The target is calmodulin from Vairimorpha.

Target sequence: MENAERFSKVFQLFVDSPSETVPKEELYNLFSHSGFSLTDESLENLKNKCPENGLPFNEYLIQCEELEKEEISREELQKCLESLCPDNSGFLDANTLINTLSTGKYSLGENELEEMLRLINPDANGKVSIVYLLSLIYNKN

Starting minibinder sequence: RRRRPPRPPVSSPEELLEATLRRRLLLEMYRRVAIERLGVTSPRAMVIVDVVAYEIIERGGEEASSEAFLDAVRRALAAA

A model of the two together, with the target as the first chain:
């Protein structure tokens, strides 16, 4: 429901009128702006399903629902974060996390780095709880 | 116009994890900034916040700043 409204607003960024379609060449950008991290396989599947005249809104919504089924679950992400934890303590080094967020093309600005540190809330030893990170991503307290 | 730099697809499981983590944490950061600095709390306003946040996150780099984000949210809320 709230996701459908967000998806509608995103689609409207890619079309000049409500009846238009999004061409194959824009599908990566369309679904990335919708919040999905696409693999090469997922993108190819989207392109193969896309009509020749482009992707209409109703079909876009269907594909969003399919992609939501394929998103990384809390359990999957937890296992990946735990693999970054060298002593199985359940804590990550904040600098390691920040570096992961700031790779190459995606650098945090000065204000964003400050706000990110406030969000992830490292302890006195510079460590961030994995359980806390998962709660930020999947559950709101 | 829809003039955005293209971003390559994620090519490996490690890259998919990193992209997911980055996207989700940045989204939560921008939501918090919008709540704290602009006082937005309604579900409809938060939809607008999310749309603006995803656009900033997709662009990345030097154009991604909290002030640019807040300006864009203000404009989008005024237009809604």
């Amino acid at each position: 429901m709230e996701n459908a409204e967000r998806f509608s607003k995103v689609f409207q960024l890619f079309v000049d009128s409500p009846s238009e379609t999004v061409p194959k060449e824009e599908l990566y950008n369309l679904f990335s702006h919708s919040g999905f991290s696409l693999t090469d396989e997922s993108l190819e599947n989207l392109k193969n399903k896309c009509p020749e005249n482009g992707l209409p809104f109703n079909e876009y919504l269907i594909q969003c629902e399919e992609l939501e089924k394929e998103e990384i679950s809390r359990e999957e992400l937890q296992k990946c974060l735990e693999s970054l934890c060298p002593d199985n303590s359940g804590f990550l080094d904040a600098n390691t996390l920040i570096n992961t967020l700031s790779t190459g093309k995606y650098s945090l600005g000065e204000n964003e780095l400050e706000e990110m540190l406030r969000l992830i809330n490292p302890d006195a030893n510079g460590k961030v709880s994995i359980v806390y990170l998962l709660s930020l991503i999947y559950n709101k307290n | 116009r829809r003039r955005r730099p293209p971003r390559p697809p994620v090519s490996s499981p490690e890259e998919l994890l990193e992209a997911t983590l980055r996207r989700r944490l940045l989204l939560e950061m921008y939501r918090r900034v919008a709540i704290e600095r602009l006082g937005v709390t309604s579900p409809r306003a938060m939809v607008i916040v999310d749309v603006v946040a995803y656009e900033i996150i997709e662009r990345g780099g030097e154009e991604a700043s909290s002030e640019a984000f807040l300006d864009a949210v203000r404009r989008a809320l005024a237009a809604a």

All structures and binding outcomes here come from computational prediction, and none has been measured in an experiment.

What does L16R do in the binder's first helix? Predicted binding is essentially unchanged, so the starting design remains the parent, the best design so far and the basis for the next variant. Leucine rests against target S37 and T39, whereas arginine lies against target I72 and hydrogen-bonds to the backbone of E70. Binder R7 and P9 lose contact with target Y28, so gains and losses may cancel.

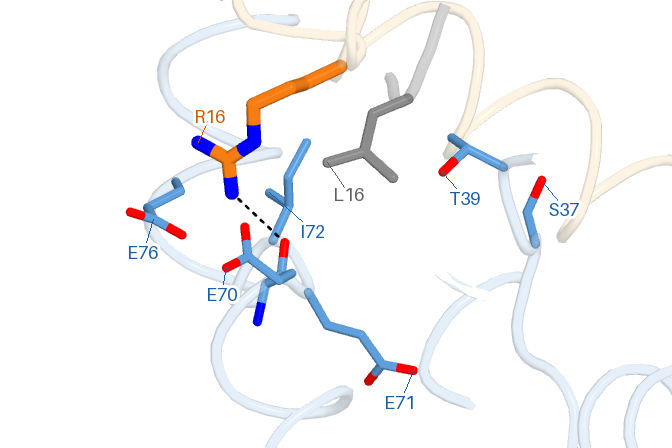
L16R near target S37, T39, E70 and I72, with the old side chain in gray, the new one in orange and target residues in blue. Here and below, any dashes link polar atoms that lie close in one sampled model; the description keeps to bonds found in a majority of the models.

How does V10A, in the binder's N-terminal loop, fare? The calculation favors it, and it becomes the parent. Alanine keeps valine's backbone hydrogen bonds to target L38 and D40, and both it and neighboring P9 now touch target T39. The smaller side chain probably lets the loop settle closer.

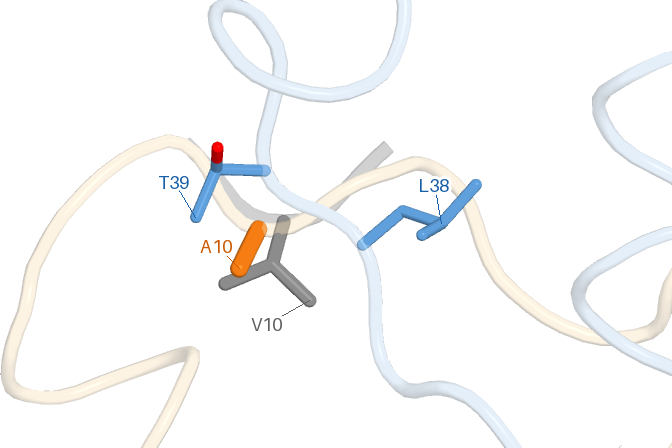
V10A beside target L38 and T39.

What happens with P6R+E28M+V47I? Predicted binding stays about level, and the parent is kept. Loop position 6 has no lasting target contact as either proline or arginine. In the first helix, methionine only grazes target L119 and L136, which glutamate lay against. In the second helix, isoleucine meets target E5, R6 and K9 just as valine did.

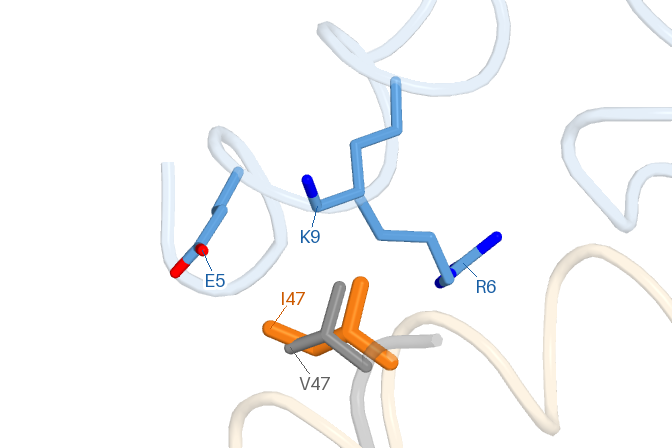
V47I with target E5, R6 and K9.

What is the effect of R32Y in the first helix? This variant is a poorer predicted binder and is set aside. Arginine and tyrosine both lean on target L119, so the contacts do not explain the decline. A flexible, positive side chain may suit this spot better than a rigid ring.

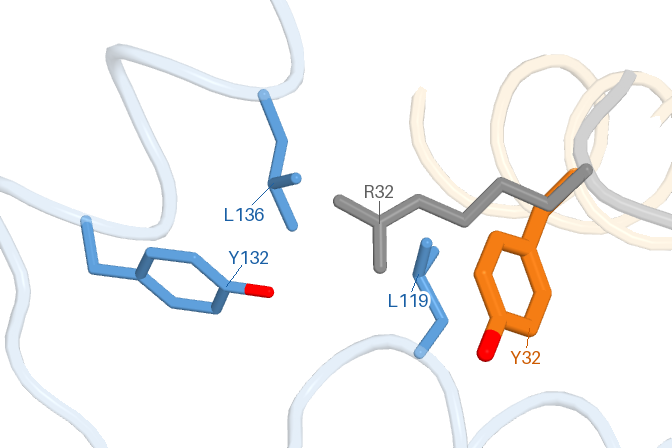
R32Y near target L119, Y132 and L136.

Does Y30D+I48L make a difference? Predicted binding hardly moves, so the parent stands. Tyrosine in the first helix touches and hydrogen-bonds to target E112, while aspartate, shorter and negative like E112, makes no stable contact. In the second helix, leucine sits more fully against target K9 than isoleucine did, and binder R1 picks up target F14. These gains may offset the lost bond.

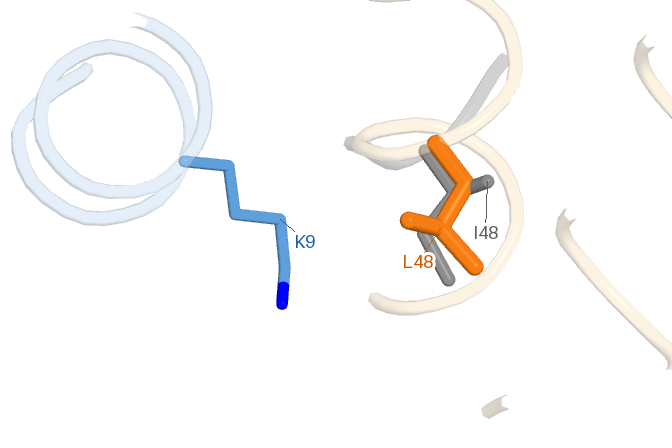
I48L next to target K9.

What comes of R22K+M29F, both in the first helix? Predicted binding is sharply reduced, and neither replacement is kept. Lysine touches target L101 and Y106 but lacks arginine's hydrogen bond to the L101 backbone. Methionine lay across target E112, E115 and M116, whereas the stiffer phenylalanine reaches only E115. Binder Y30 also loses its bond to target E112. Either replacement could be responsible.

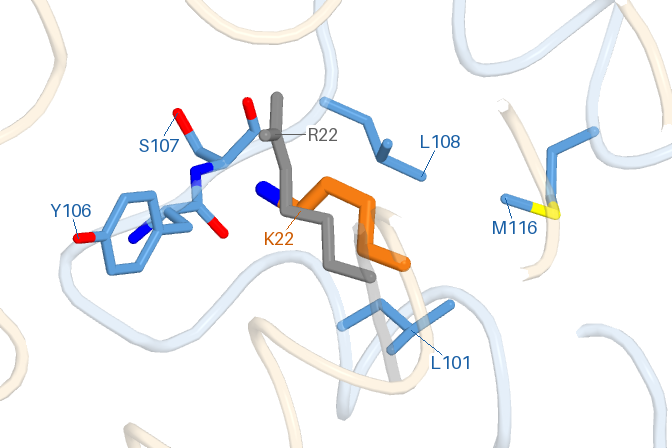
R22K among target L101, Y106, L108 and M116.

How does the N-terminal loop respond to R3P+P6S? Predicted binding is improved, and this variant becomes the parent. Arginine at position 3 merely brushed target N29, but proline nestles against target L13, F14 and H33, a largely nonpolar patch suited to its ring. Serine at position 6 touches target Y28 and hydrogen-bonds to N29 through both backbone and side chain, where proline had no consistent partner. Both add contacts, so the credit cannot be divided.

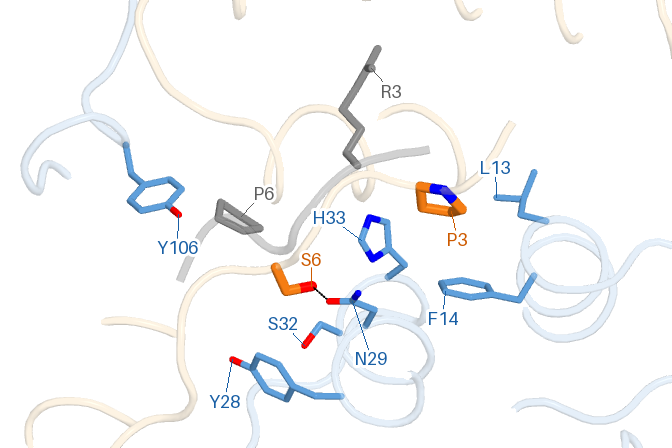
R3P and P6S with target L13, F14, Y28, N29 and H33.

What does L16R+L26F do to the first helix? It is expected to be a much weaker binder than the parent, which is retained. Leucine 16 covered target S37, T39 and I72, while arginine only skims I72, and binder R7 and P8 lose their backbone bonds to target Y28. Phenylalanine 26 keeps leucine's contacts with target L108 and M116 and adds L101. L16R alone was neutral in the starting design, which points to L26F, the pairing or the changed parent.

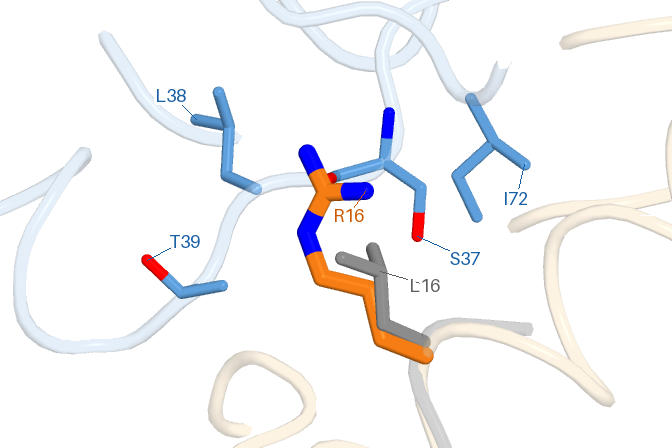
L16R near target S37, T39 and I72.

How does A10P+E58A compare? Predicted binding is about the same, and the variant is not adopted. Proline, which has no backbone NH to donate, touches target L38 but gives up alanine's backbone bonds to L38 and D40. In the second helix, alanine contacts target S32 and H33 as glutamate did. New bonds from binder R7 and R24 to the backbone of target K105 and I137, respectively, may compensate.

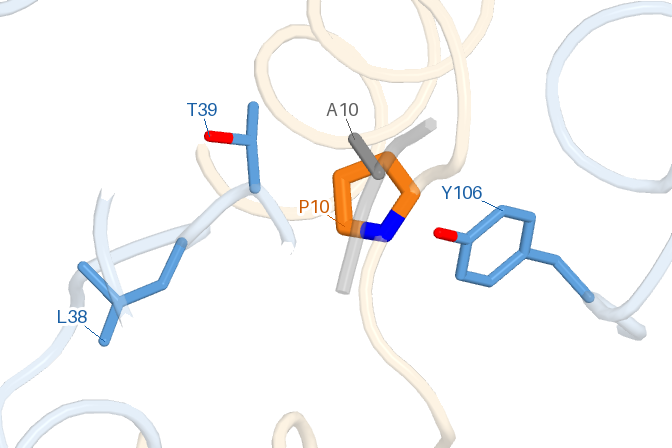
A10P with target L38, T39 and Y106.

What about A10P+L26F+Y54R? The calculation strongly disfavors it, leaving the parent in place. Proline again loses the loop's backbone bonds and only grazes target T39. Phenylalanine meets target L108 and M116, as leucine did. In the second helix, tyrosine rested on target R6 and G35, whereas arginine makes glancing contact with Y28, H33 and G35, perhaps repelled by the positive R6. Since A10P was tolerated alongside E58A, the other replacements are likelier causes, though none is isolated.

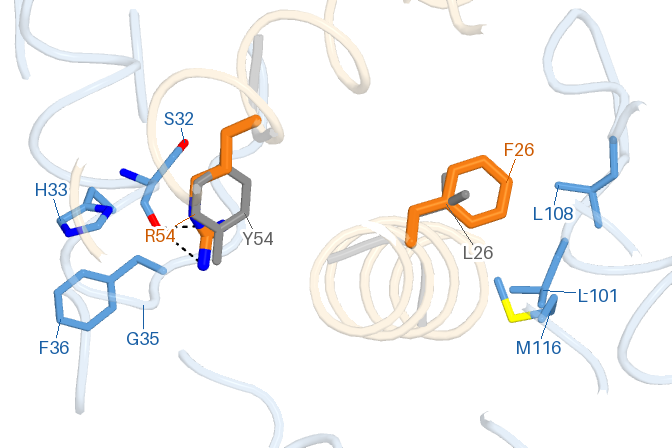
Y54R and L26F near target H33, G35, L108 and M116, with the old binder overlaid on the new pose.

Where does L16Q+A19E+R24L, all in the first helix, lead? Predicted binding falls steeply, and the parent is kept. Glutamine holds none of leucine's contacts with target S37, T39 and I72, and glutamate finds no regular partner where alanine brushed S37. Leucine 24 keeps the contact with target I137 but cannot form arginine's salt bridge to E71. The binder also shifts, with its P3 leaving target F14 and H33, so the damage is hard to assign.

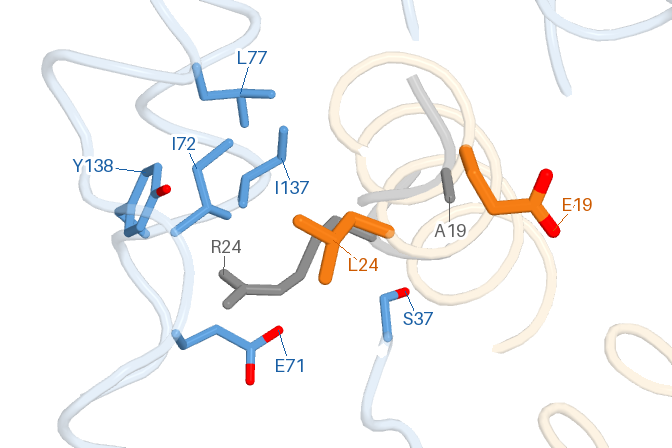
R24L and A19E near target S37, E71, I72 and I137.

What does L26F do by itself? Predicted binding is reduced, so leucine stays. Phenylalanine retains target L108 and M116 and adds Y106, but binder L21 loses target L101 and binder R24 loses its salt bridge to E71. The bulkier ring may nudge the first helix out of its preferred seat. This probably contributes to the larger drops in both earlier variants containing L26F.

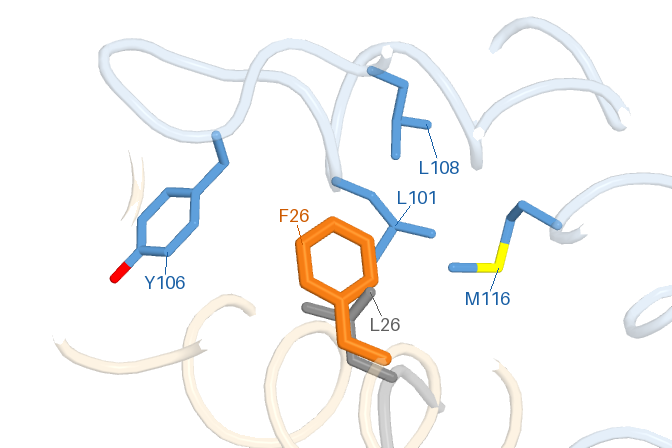
L26F among target L101, Y106, L108 and M116.

How does L25K+E58I+R59M turn out? It is a far poorer predicted binder and is discarded. The calculation cannot place it reliably on the target, so its contacts are unknown. In the parent, L25 of the first helix sits among target L101, M116 and I137. In the second helix, E58 touches target S32 and H33, and R59 has no persistent contact. Burying a charged lysine in that hydrophobic pocket is the most plausible cause, though it is not tested alone.

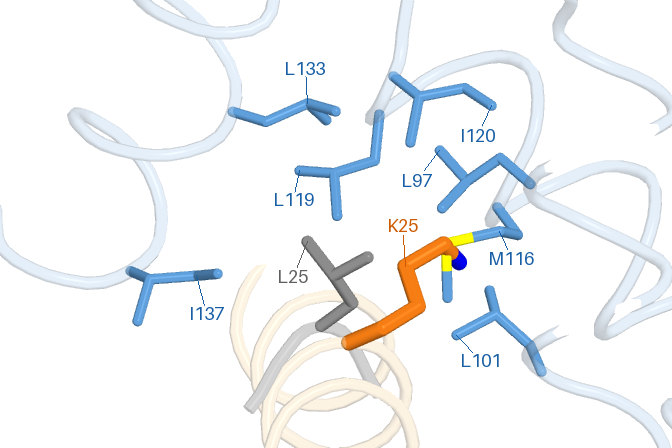
L25K among target L97, L101, M116 and I137, with the variant superimposed on the earlier design's pose.

What follows from L26I+E36F+S66N? Much weaker binding is predicted, and the parent carries on. Isoleucine keeps target L108 and M116 and adds Y106. Phenylalanine removes glutamate's like-charge pairing with target E115 but finds no contact of its own. In the third helix, asparagine hydrogen-bonds to the backbone of target N111, which serine only brushed. These changes look harmless, but as with L26F alone, binder L21 loses target L101 and R24 loses E71, hinting that position 26 is sensitive to shape.

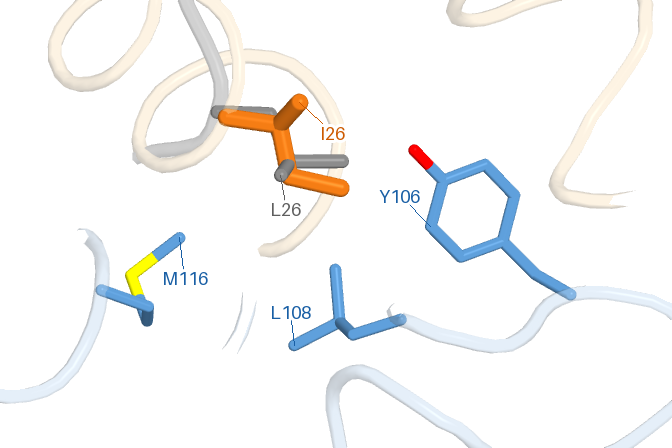
L26I with target Y106, L108 and M116.

Does A19D in the first helix matter? Predicted binding is effectively unchanged, and alanine is retained. Aspartate touches and hydrogen-bonds to target S37, which alanine scarcely reached. Binder R23, however, loses its own bond to S37 and trades the backbone of target G35 for that of S32. The new bond seems to replace an existing one.

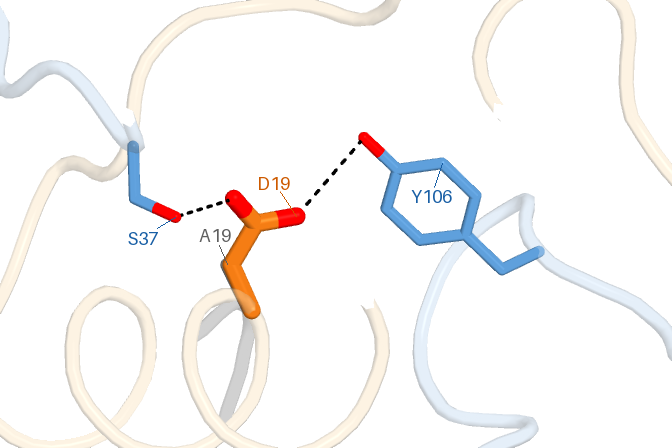
A19D near target S37 and Y106.

What is the result of L16P+V47A? The variant is heavily disfavored by the calculation and goes no further. Proline, which can disturb a helix, loses leucine's hold on target S37 and T39 and only skims I72. Alanine is too short to span target E5, R6 and K9 as valine did, and just grazes R6. Binder P3 and R7 lose contacts too, suggesting that the N-terminal loop loosens.

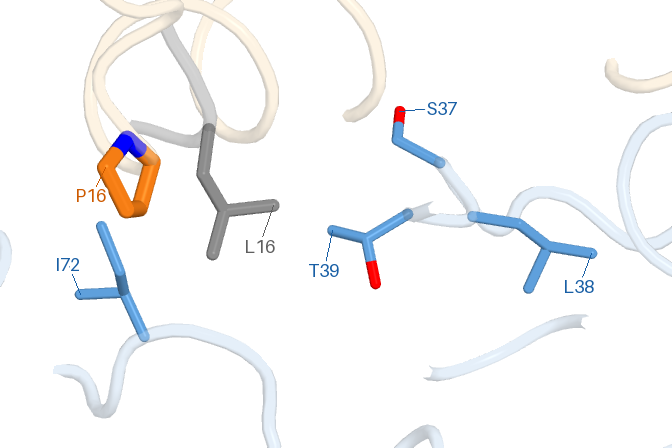
L16P near target S37, T39 and I72.

And L16P+E28T? It is expected to bind more weakly than the parent, which is kept. Proline again retains only a slight touch on target I72, and binder R7, P8 and P9 lose contact with target Y28. Threonine keeps glutamate's contact with target L119 and adds L136. The losses make L16P the likelier cause, while the milder drop than with L16P+V47A could reflect a cost of V47A or a benefit of E28T.

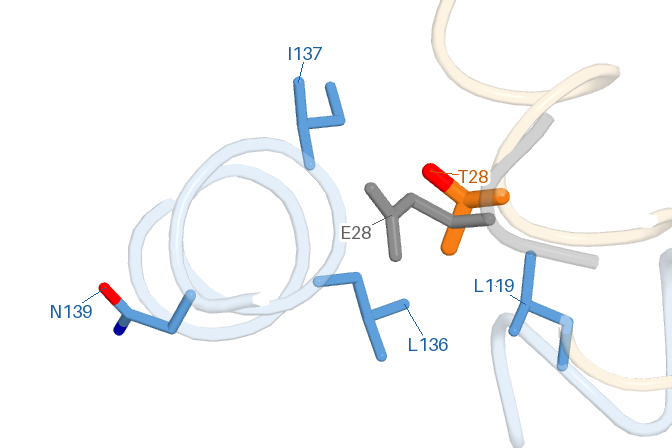
E28T with target L119, L136 and I137.

What does R24V+E28Q+I56Y bring? This variant is a better predicted binder and becomes the parent. Valine stays against target I137 while giving up arginine's salt bridge to E71. Glutamine contacts target L136, where glutamate met L119. In the second helix, tyrosine has no stable contact, where isoleucine brushed target E112. Removing charges beside hydrophobic target residues may help, but the contacts do not clearly explain the gain, and no replacement is isolated.

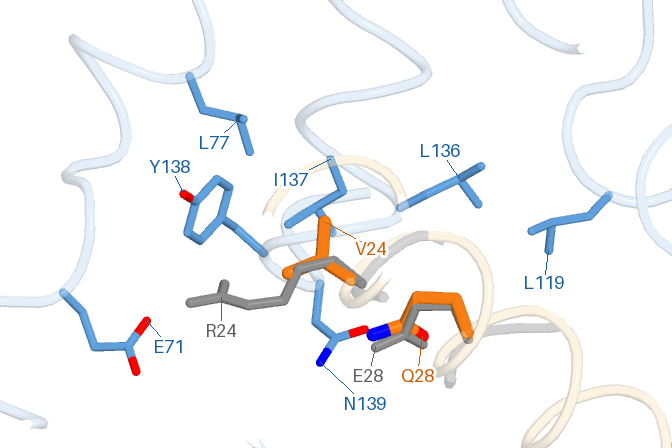
R24V and E28Q near target E71, L119, L136 and I137.

Which design is best overall? It is this last parent, carrying R3P+P6S+V10A+R24V+E28Q+I56Y. It is a far better predicted binder than the starting design, and its interface is modelled with confidence.

Final sequence: RRPRPSRPPASSPEELLEATLRRVLLLQMYRRVAIERLGVTSPRAMVIVDVVAYEYIERGGEEASSEAFLDAVRRALAAA

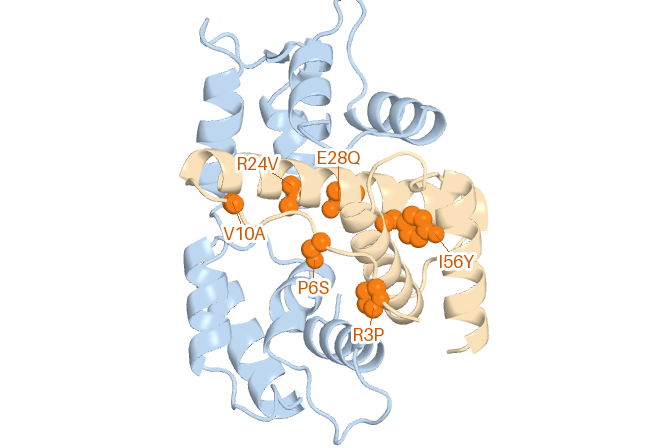
The whole final complex, with the target in pale blue, the binder in pale orange and side chains that differ from the start as orange spheres.

What does this target want from a binder? The predictions favor a first helix with a hydrophobic face: binder L17 and L21 against target I72, L77, C80 and L81, L25 among L97, L101, M116 and I137, L26 on M116, and a flexible M29 across E112, E115 and M116. Beside that face, binder R22 and R23 bond to the backbone of target L101 and G35, and R32 is preferred to tyrosine against L119. Uncharged V24 and Q28 fit beside target I137 and L136, and the salt bridge to E71 appears dispensable.

In the N-terminal loop, the calculation favors compact residues: P3 against target F14 and H33, S6 bonding to N29, and A10 pairing with the backbone of L38 and D40. Binder L16 bridges target S37, T39 and I72, and its replacements all coincide with lost loop contacts to target Y28, although L16R alone is tolerated. In the second helix, valine or isoleucine at 47 covers target E5, R6 and K9, with Y54 against R6 and G35.

The predictions argue directly against phenylalanine at 26 and tyrosine at 32. On the less certain evidence of combined replacements, they also discourage a charge at 25, proline at 16, isoleucine at 26, alanine at 47, arginine at 54, and R22K together with M29F. An added contact seems to offer little when it displaces those a neighbor already makes.